# Designing a minibinder for a bacterial helix-turn-helix protein

An asparagine projects from a helix of the target, a bacterial helix-turn-helix protein, offering an amide that can both donate and accept hydrogen bonds. Around it lie small serines and positively charged arginines and lysines. Facing this surface is a 94-residue minibinder. All structures and outcomes here are computed predictions, and none is an experimental measurement.

Target sequence: MLISHIGDLIKKSPYKREYIQDYMGVSRNTLSSWCSGKHSPKMEDAHKLADLLEVSIDDLYTYKREE

Starting binder: SLDDFAPSDKDVQDVLDVLEKQGKTVDDLKTPDDILNMAYDTYANKTGKPASDDAPDAAVAFYYDNGISDQDIKDNAAELVAILVRFIEAFENQ

This is the structural model for those sequences.
């Protein structure tokens, strides 16, 4: 399962939610779905977001293998 | 669950009042986005200020965790909005 870190990364960033929404071209609810882990960005959006937040794309999620 | 936040008739009327102020009807509420955004607007109108920045994350999670279908929106839009307003109120008061 994927654990989203997008919410925490946004909180650490200098950007307000509204700016990220406008930059990414997504609604408030779409961004919230990324932060809550209910939806994931497409790969292009994931790269664009990681670039904005100045993190690796690998920092957006932790994959946890279920056993 | 949705049952934990069953709305009163007044809760539903608050939603209808905001729809009227926006020049909309219940038929304009067709998507999850429409339901969620109306809940945020109704909460802000009711309390005089917007919910905290964390409330949309919680409301979106609640929405999708409860498996609300397109038919549920079609049949119960105003009630669904009112449920979410009650959820947001509980979230903001904890």

The binder's second helix gathers around target Asn29, while its third runs from target Lys11 and Arg17, across Ser32, to Lys38 and His39. Every mutation is in the binder, and each variant is made from, and compared with, the best design so far.

## The contact helices and their surroundings

What happens if we change Tyr40 to Asp, Asp57 to Leu and Tyr64 to Leu? Predicted binding is much weaker. Originally, Tyr40 lies against target Arg28 and Asn29, Asp57 forms a salt bridge with target Arg17, and Tyr64 rests on target Lys38 and His39. The variant has no reliable placement, plausibly because it gives up broad rings and a charge pair together.

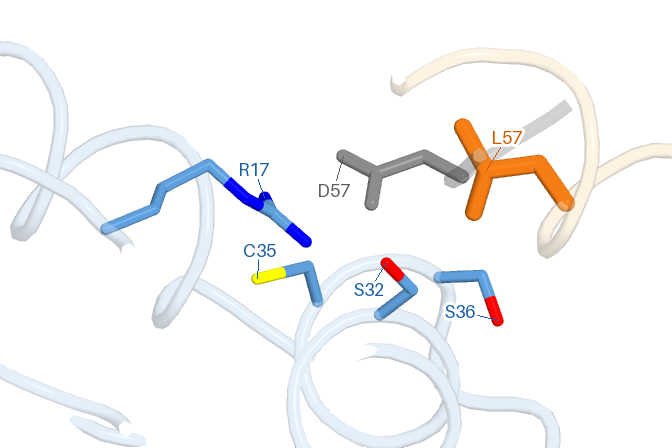
Binder Asp57 to Leu near target Arg17 and Ser32, with the old side chain gray, the new one orange and target residues blue. Only one of the repeated predictions is pictured each time, with dashes for its possible hydrogen bonds; the text follows the consensus of the predictions, so the two can differ.

Does it matter if we change Met38 to Leu and Glu89 to Leu? Predicted binding is about the same, so the starting design stays. These positions, in the second and fourth helices, make no lasting contact with the target before or after.

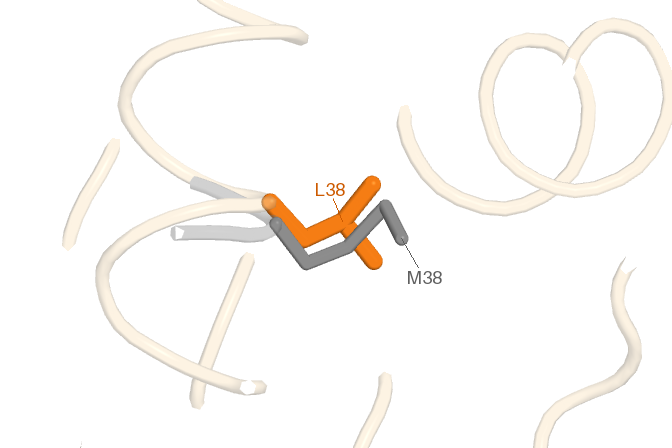
Binder Met38 to Leu, with no target residue near enough to draw.

How about Asp33 to Leu, Leu36 to Lys and Asp54 to Ile? The modelled interaction gets far weaker, and the binder's position becomes uncertain. Asp33 hydrogen-bonds to target Asn29, Leu36 leans on the same residue, and Asp54 pairs with target Lys11. Hydrocarbon side chains cannot replace those polar bonds, and lysine adds positive charge near an already positive surface.

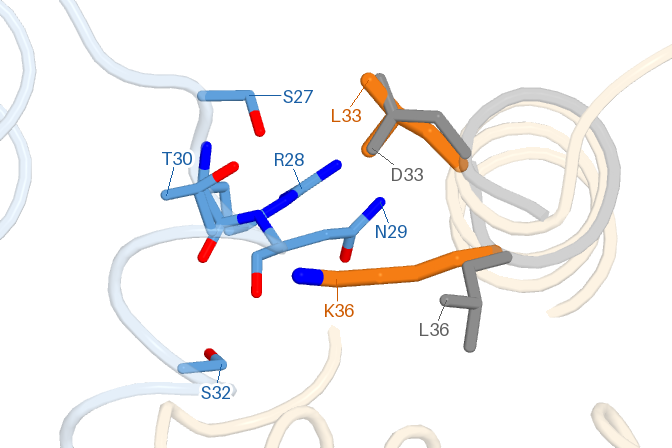
Binder Asp33 to Leu and Leu36 to Lys, overlaid on the earlier pose around target Asn29.

Suppose we change Asp33 to Glu, Asp57 to Pro and Ala61 to Val? This variant is predicted to bind much more weakly, with no clear docking arrangement. Besides its salt bridge, Asp57 hydrogen-bonds to target Ser32. Proline offers neither bond and tends to disrupt helices, though the longer acid by target Asn29 or the added bulk by target Lys38 could also contribute.

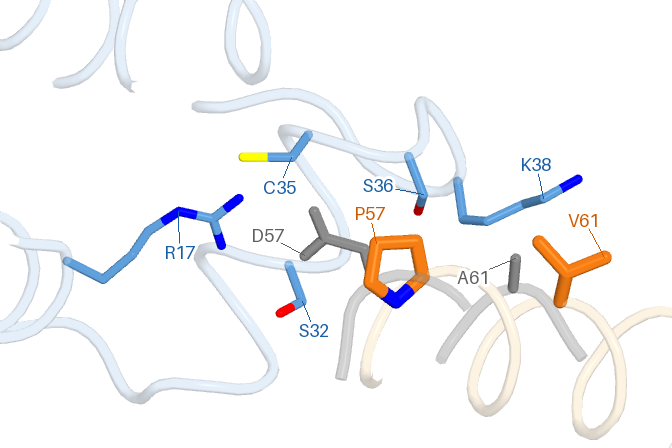
Binder Asp57 to Pro and Ala61 to Val, overlaid on the earlier pose near target Arg17, Ser32 and Lys38.

## Along the third helix

What follows from Asp54 to Trp, Tyr64 to Asn and Asp65 to Arg? Predicted binding weakens sharply. Asp54 and Asp65 form salt bridges at opposite ends of the site, with target Lys11 and Lys38. No dependable complex emerges, but we can infer a cost from removing both acids, setting arginine opposite lysine and losing the ring against target His39.

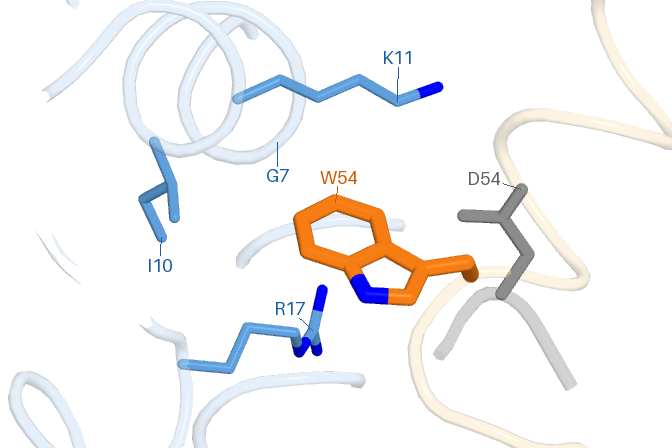
Binder Asp54 to Trp near target Ile10, Lys11 and Arg17.

And if we change Asp53 to Tyr and Ile83 to Thr? The modelled interaction gets weaker. Neither original residue touches the target consistently, and the variant cannot be placed with confidence, so contacts do not explain this. A polar threonine might disturb the fourth helix's packing, but that is conjecture.

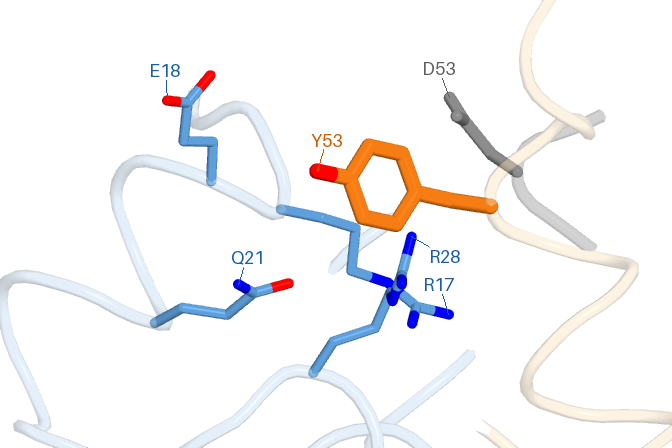
Binder Asp53 to Tyr near target Arg17, Glu18, Gln21 and Arg28.

What would you expect from Asp57 to Glu, Val60 to His and Tyr64 to Ile? Predicted binding is far weaker, leaving the new contacts unresolved. Val60 nestles among target Asn29, Ser32 and Ser33, where histidine may be too large. Meanwhile, glutamate lengthens the acid facing target Arg17, and isoleucine removes the flat ring beside target Lys38.

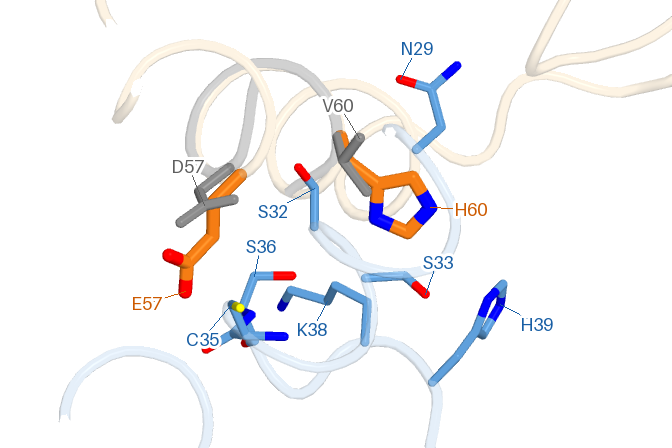
Binder Asp57 to Glu and Val60 to His, overlaid on the earlier pose near target Asn29, Ser32 and Ser33.

## Between the target's asparagine and arginines

How does the binder respond to Asp33 to Gln, Asn37 to Gln and Ala61 to Tyr? It is predicted to bind much more weakly, in no well-defined orientation. Asp33 and Asn37 both hydrogen-bond to target Asn29. Glutamine can make such bonds too, but its extra length may misalign them, and tyrosine may crowd target Lys38 where alanine fits.

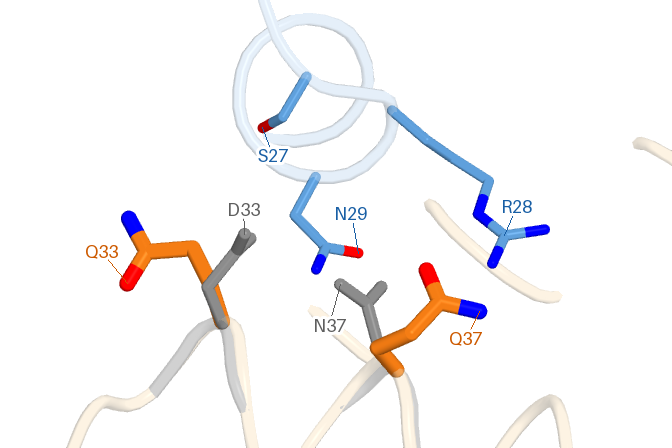
Binder Asp33 to Gln and Asn37 to Gln, overlaid on the earlier pose beside target Ser27, Arg28 and Asn29.

What of Asp33 to Glu, Asp53 to Lys and Asp57 to Lys? The modelled interaction weakens greatly, and its geometry is uncertain. The likeliest reason is that lysine at 57 turns attraction to target Arg17 into repulsion. We cannot separate that from the charge reversal at 53 or the longer side chain beside target Asn29.

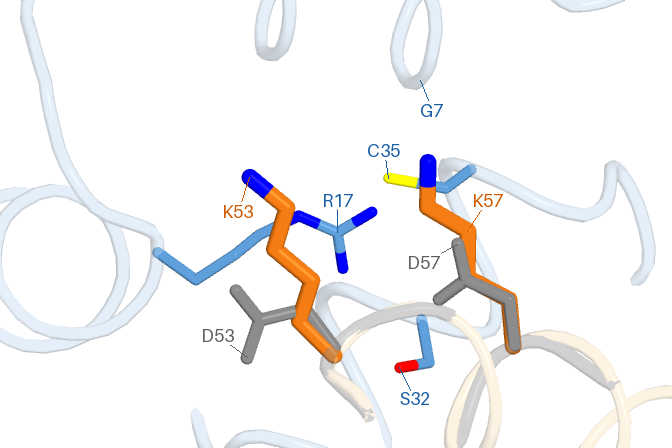
Binder Asp57 to Lys and Asp53 to Lys, overlaid on the earlier pose near target Arg17 and Ser32.

Where do Lys10 to Gln, Val12 to Ile and Pro56 to Gln take us? Predicted binding is much stronger, and all three mutations pass into the best design so far. Positions 10 and 12, in the first helix, have no persistent target contact in either form. Pro56 rests against target Arg28, whereas Gln56 only grazes target Arg28 and Ser32, and binder Asp53 now settles against target Arg17.

These modest contact changes hardly explain so large a gain. Replacing proline may let the third helix sit better, or the other mutations may improve the binder's charge or internal packing. No variant separates their effects.

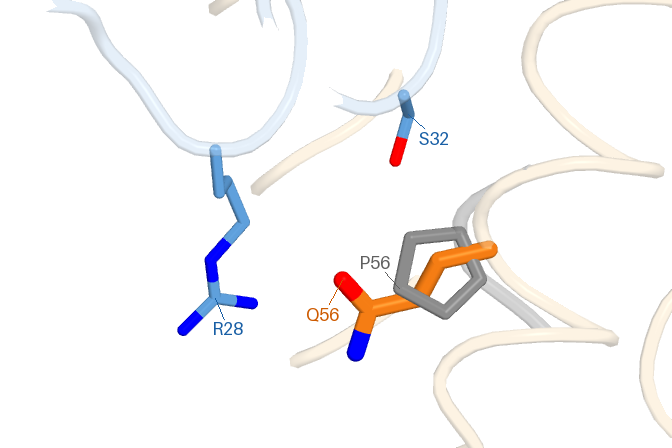
Binder Pro56 to Gln beside target Arg28 and Ser32.

What if we now change Asn37 to His, Asp53 to Ser and Asp54 to Lys? Binding is predicted to be far weaker, with no trustworthy placement. Histidine may not reproduce Asn37's hydrogen bond to target Asn29, and serine offers target Arg17 less than Asp53 does. Lysine at 54 would also repel target Lys11, that position's former salt-bridge partner.

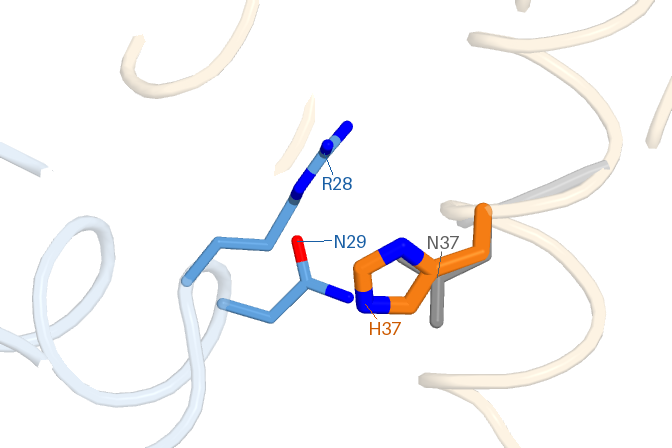
Binder Asn37 to His, overlaid on the earlier pose beside target Arg28 and Asn29.

How do Asp53 to Val and Ala61 to Ile fare? The variant is predicted to bind more weakly. Val53 leaves target Arg17 and just brushes target Arg28, while Ile61 reaches target Ser36 as well as Lys38.

The effects spread. Binder Asp33, Asp57 and Tyr64 gain contacts with target Ser27, Arg28 and Ser33, respectively. However, binder Asp54 loses its salt bridge to target Lys11, Tyr40 comes away from target Arg28, and Asp57 no longer presses against target Ser32. The new contacts apparently do not repay what is lost.

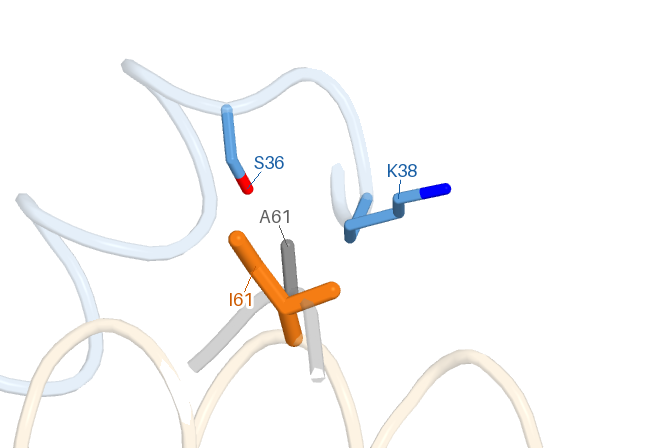
Binder Ala61 to Ile beside target Ser36 and Lys38.

What comes of pairing Met38 to Leu with Asp53 to Tyr? The modelled interaction gets stronger, and both mutations join the best design so far. Leu38, like the methionine, makes no regular target contact. Tyr53 keeps the contact with target Arg17 and adds a hydrogen bond to target Glu18.

Tyrosine suits this spot because its ring can lie along an arginine while its hydroxyl bonds to an acid that aspartate would repel. That makes it the likelier contributor, though it is never tested alone. Its earlier appearance in a variant with weaker predicted binding may reflect the accompanying Thr83, or the proline then still at 56.

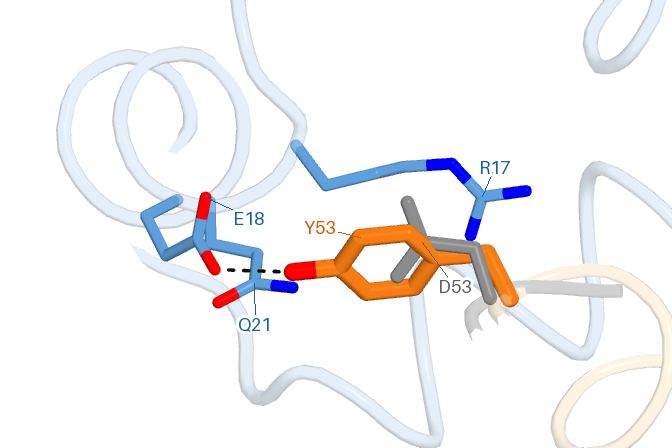
Binder Asp53 to Tyr beside target Arg17, Glu18 and Gln21.

What do Tyr53 to His and Asp57 to Glu do? Predicted binding becomes much weaker, and no convincing arrangement remains. Although a ring and an acid are preserved, histidine may fall short of target Glu18, while glutamate may be too long for aspartate's place between target Arg17 and Ser32.

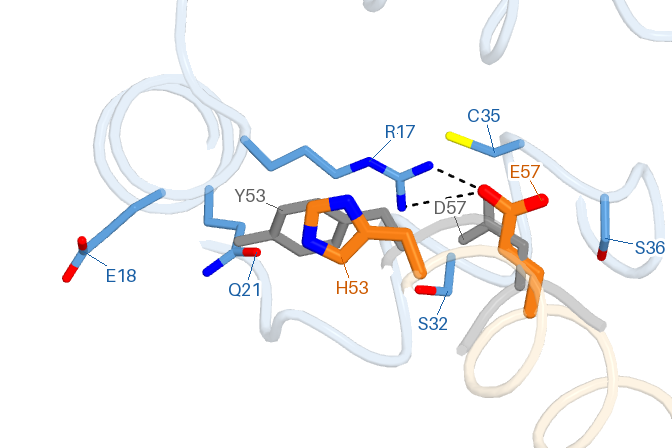
Binder Asp57 to Glu and Tyr53 to His near target Arg17, Glu18 and Ser32.

## The centre and the charged edges

What is the effect of Asn37 to Phe and Asp65 to Glu? The binder is predicted to bind far more weakly. In the best design so far, Asn37 hydrogen-bonds to target Arg28 as well as Asn29, which a phenyl ring cannot do. Glutamate could in principle keep the salt bridge to target Lys38, but the modelled complex is too uncertain to tell.

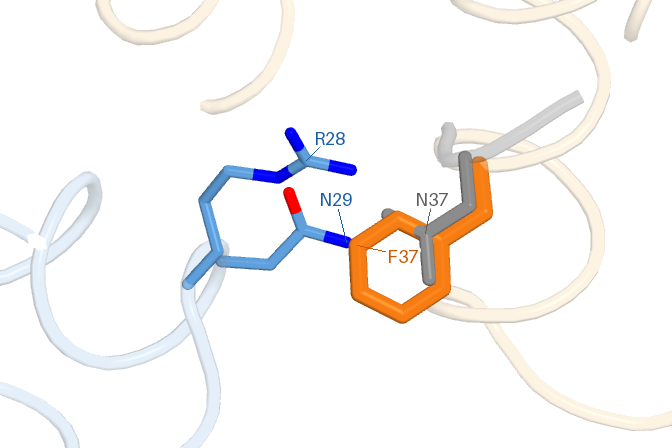
Binder Asn37 to Phe beside target Arg28 and Asn29.

And Asn37 to Tyr together with Tyr53 to Trp? Again the modelled interaction is much weaker, without a settled geometry. Tyrosine at 37 carries its polar group much farther out than asparagine, probably too far to suit target Arg28 and Asn29. Tryptophan could still cover target Arg17 but lacks the hydroxyl that meets target Glu18.

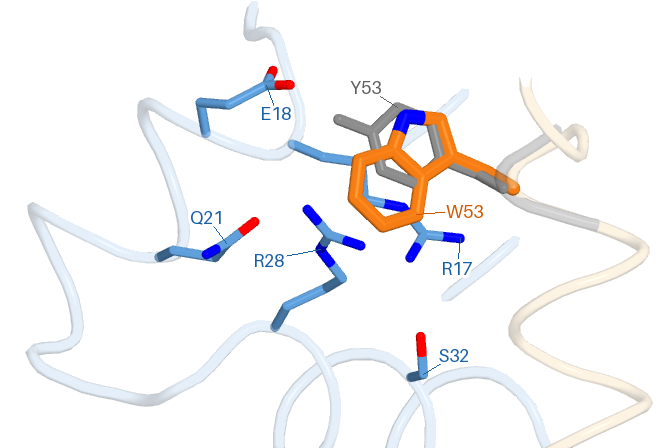
Binder Tyr53 to Trp near target Arg17, Glu18, Gln21 and Arg28.

What happens with Asp41 to Asn, Asp54 to Glu and Asp57 to Glu? Predicted binding is far weaker. Yet the salt bridges survive, Glu54 with target Lys11 and Glu57 with target Arg17. Glu57 lies against target Ser32 and Cys35 but lacks aspartate's hydrogen bond to that serine, and position 41 loses a glancing contact with target Arg28.

Elsewhere, binder Asp33 gains a hydrogen bond to target Ser27, but Asn37 loses its bond to target Arg28 and Val60 parts from target Ser32. The longer acids may displace the centre of the interface, and the charge lost at 41 may matter too. Keeping the salt bridges is evidently not enough.

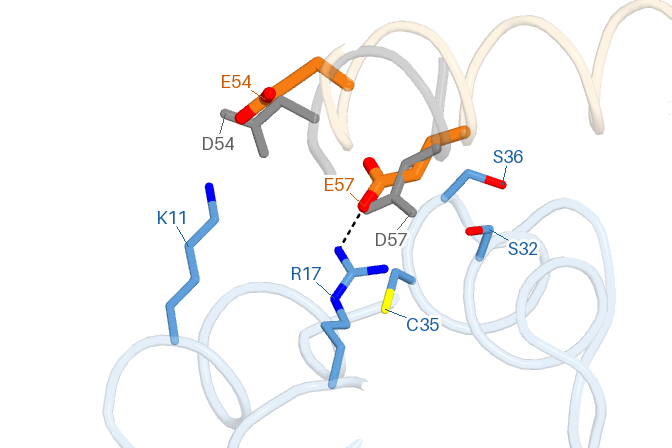
Binder Asp57 to Glu and Asp54 to Glu near target Lys11, Arg17, Ser32 and Cys35.

How about Tyr40 to Asp, Val60 to Tyr and Asp65 to Gln? This variant is predicted to bind much more weakly and cannot be positioned reliably. It removes the ring against target Arg28 and Asn29, adds bulk over target Ser32 and Ser33, and neutralizes the partner of target Lys38. Any of these could be responsible.

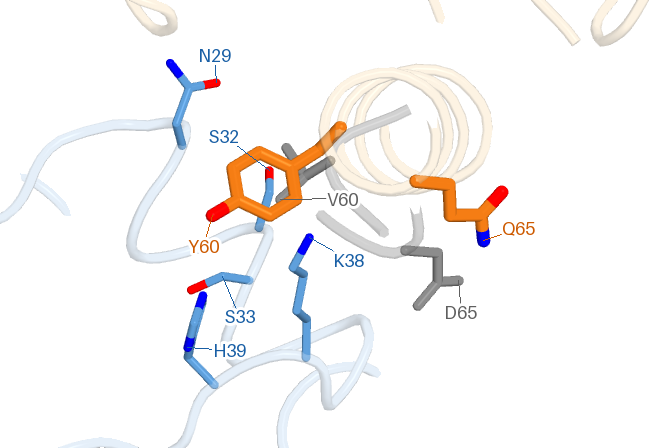
Binder Val60 to Tyr and Asp65 to Gln near target Asn29, Ser32, Ser33 and Lys38.

What results from Tyr40 to Glu, Asp54 to Thr and Asp57 to Phe? The modelled interaction gets far weaker, and where the binder sits is unclear. The acids that pair with target Lys11 and Arg17 are gone, as is the ring beside target Arg28. A new acid near that arginine apparently cannot compensate.

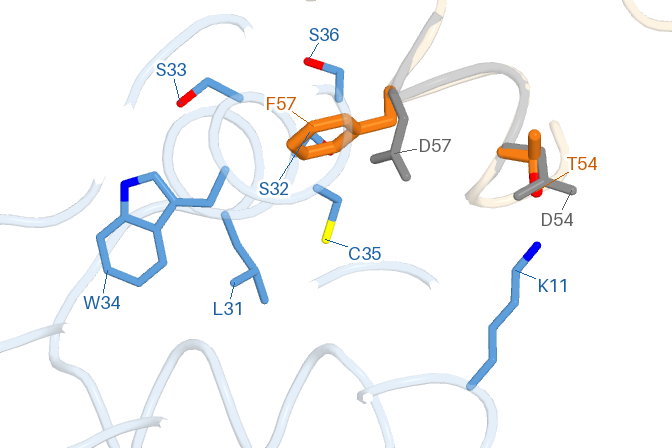
Binder Asp57 to Phe and Asp54 to Thr, overlaid on the earlier pose near target Lys11, Ser32 and Cys35.

## The whole interface

The best design overall carries Lys10 to Gln, Val12 to Ile, Met38 to Leu, Asp53 to Tyr and Pro56 to Gln. It is predicted to bind much more tightly than the starting design, through a confidently modelled interface.

Final binder: SLDDFAPSDQDIQDVLDVLEKQGKTVDDLKTPDDILNLAYDTYANKTGKPASYDAQDAAVAFYYDNGISDQDIKDNAAELVAILVRFIEAFENQ

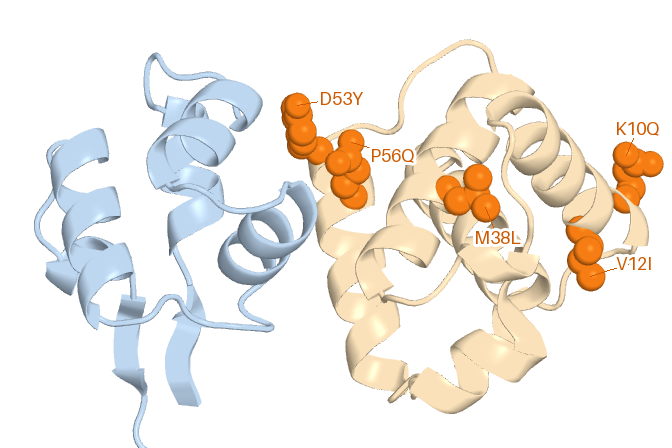
The final complex, with the target pale blue, the binder pale orange and side chains that differ from the start as orange spheres.

So what does this target want? At the centre, the predictions favor a close fit around target Asn29: short polar side chains at binder positions 33 and 37, leucine at 36, tyrosine at 40 and a compact valine at 60. They favor aspartates at 54, 57 and 65, facing target Lys11, Arg17 and Lys38, with a small Ala61 and an aromatic Tyr64 beside that last lysine. Binder Tyr53, spanning target Arg17 and Glu18, and glutamine in place of Pro56 are favored in the combinations tested.

Because the mutations come in groups, advice on any single position is an inference. Still, the predictions argue against reversing or removing the paired acids, stripping the rings from 40 and 64, and adding bulk at 37, 60 or 61. Even exchanging an interface aspartate for glutamate appears only in variants with weaker predicted binding, so a side chain's length deserves as much attention as its charge.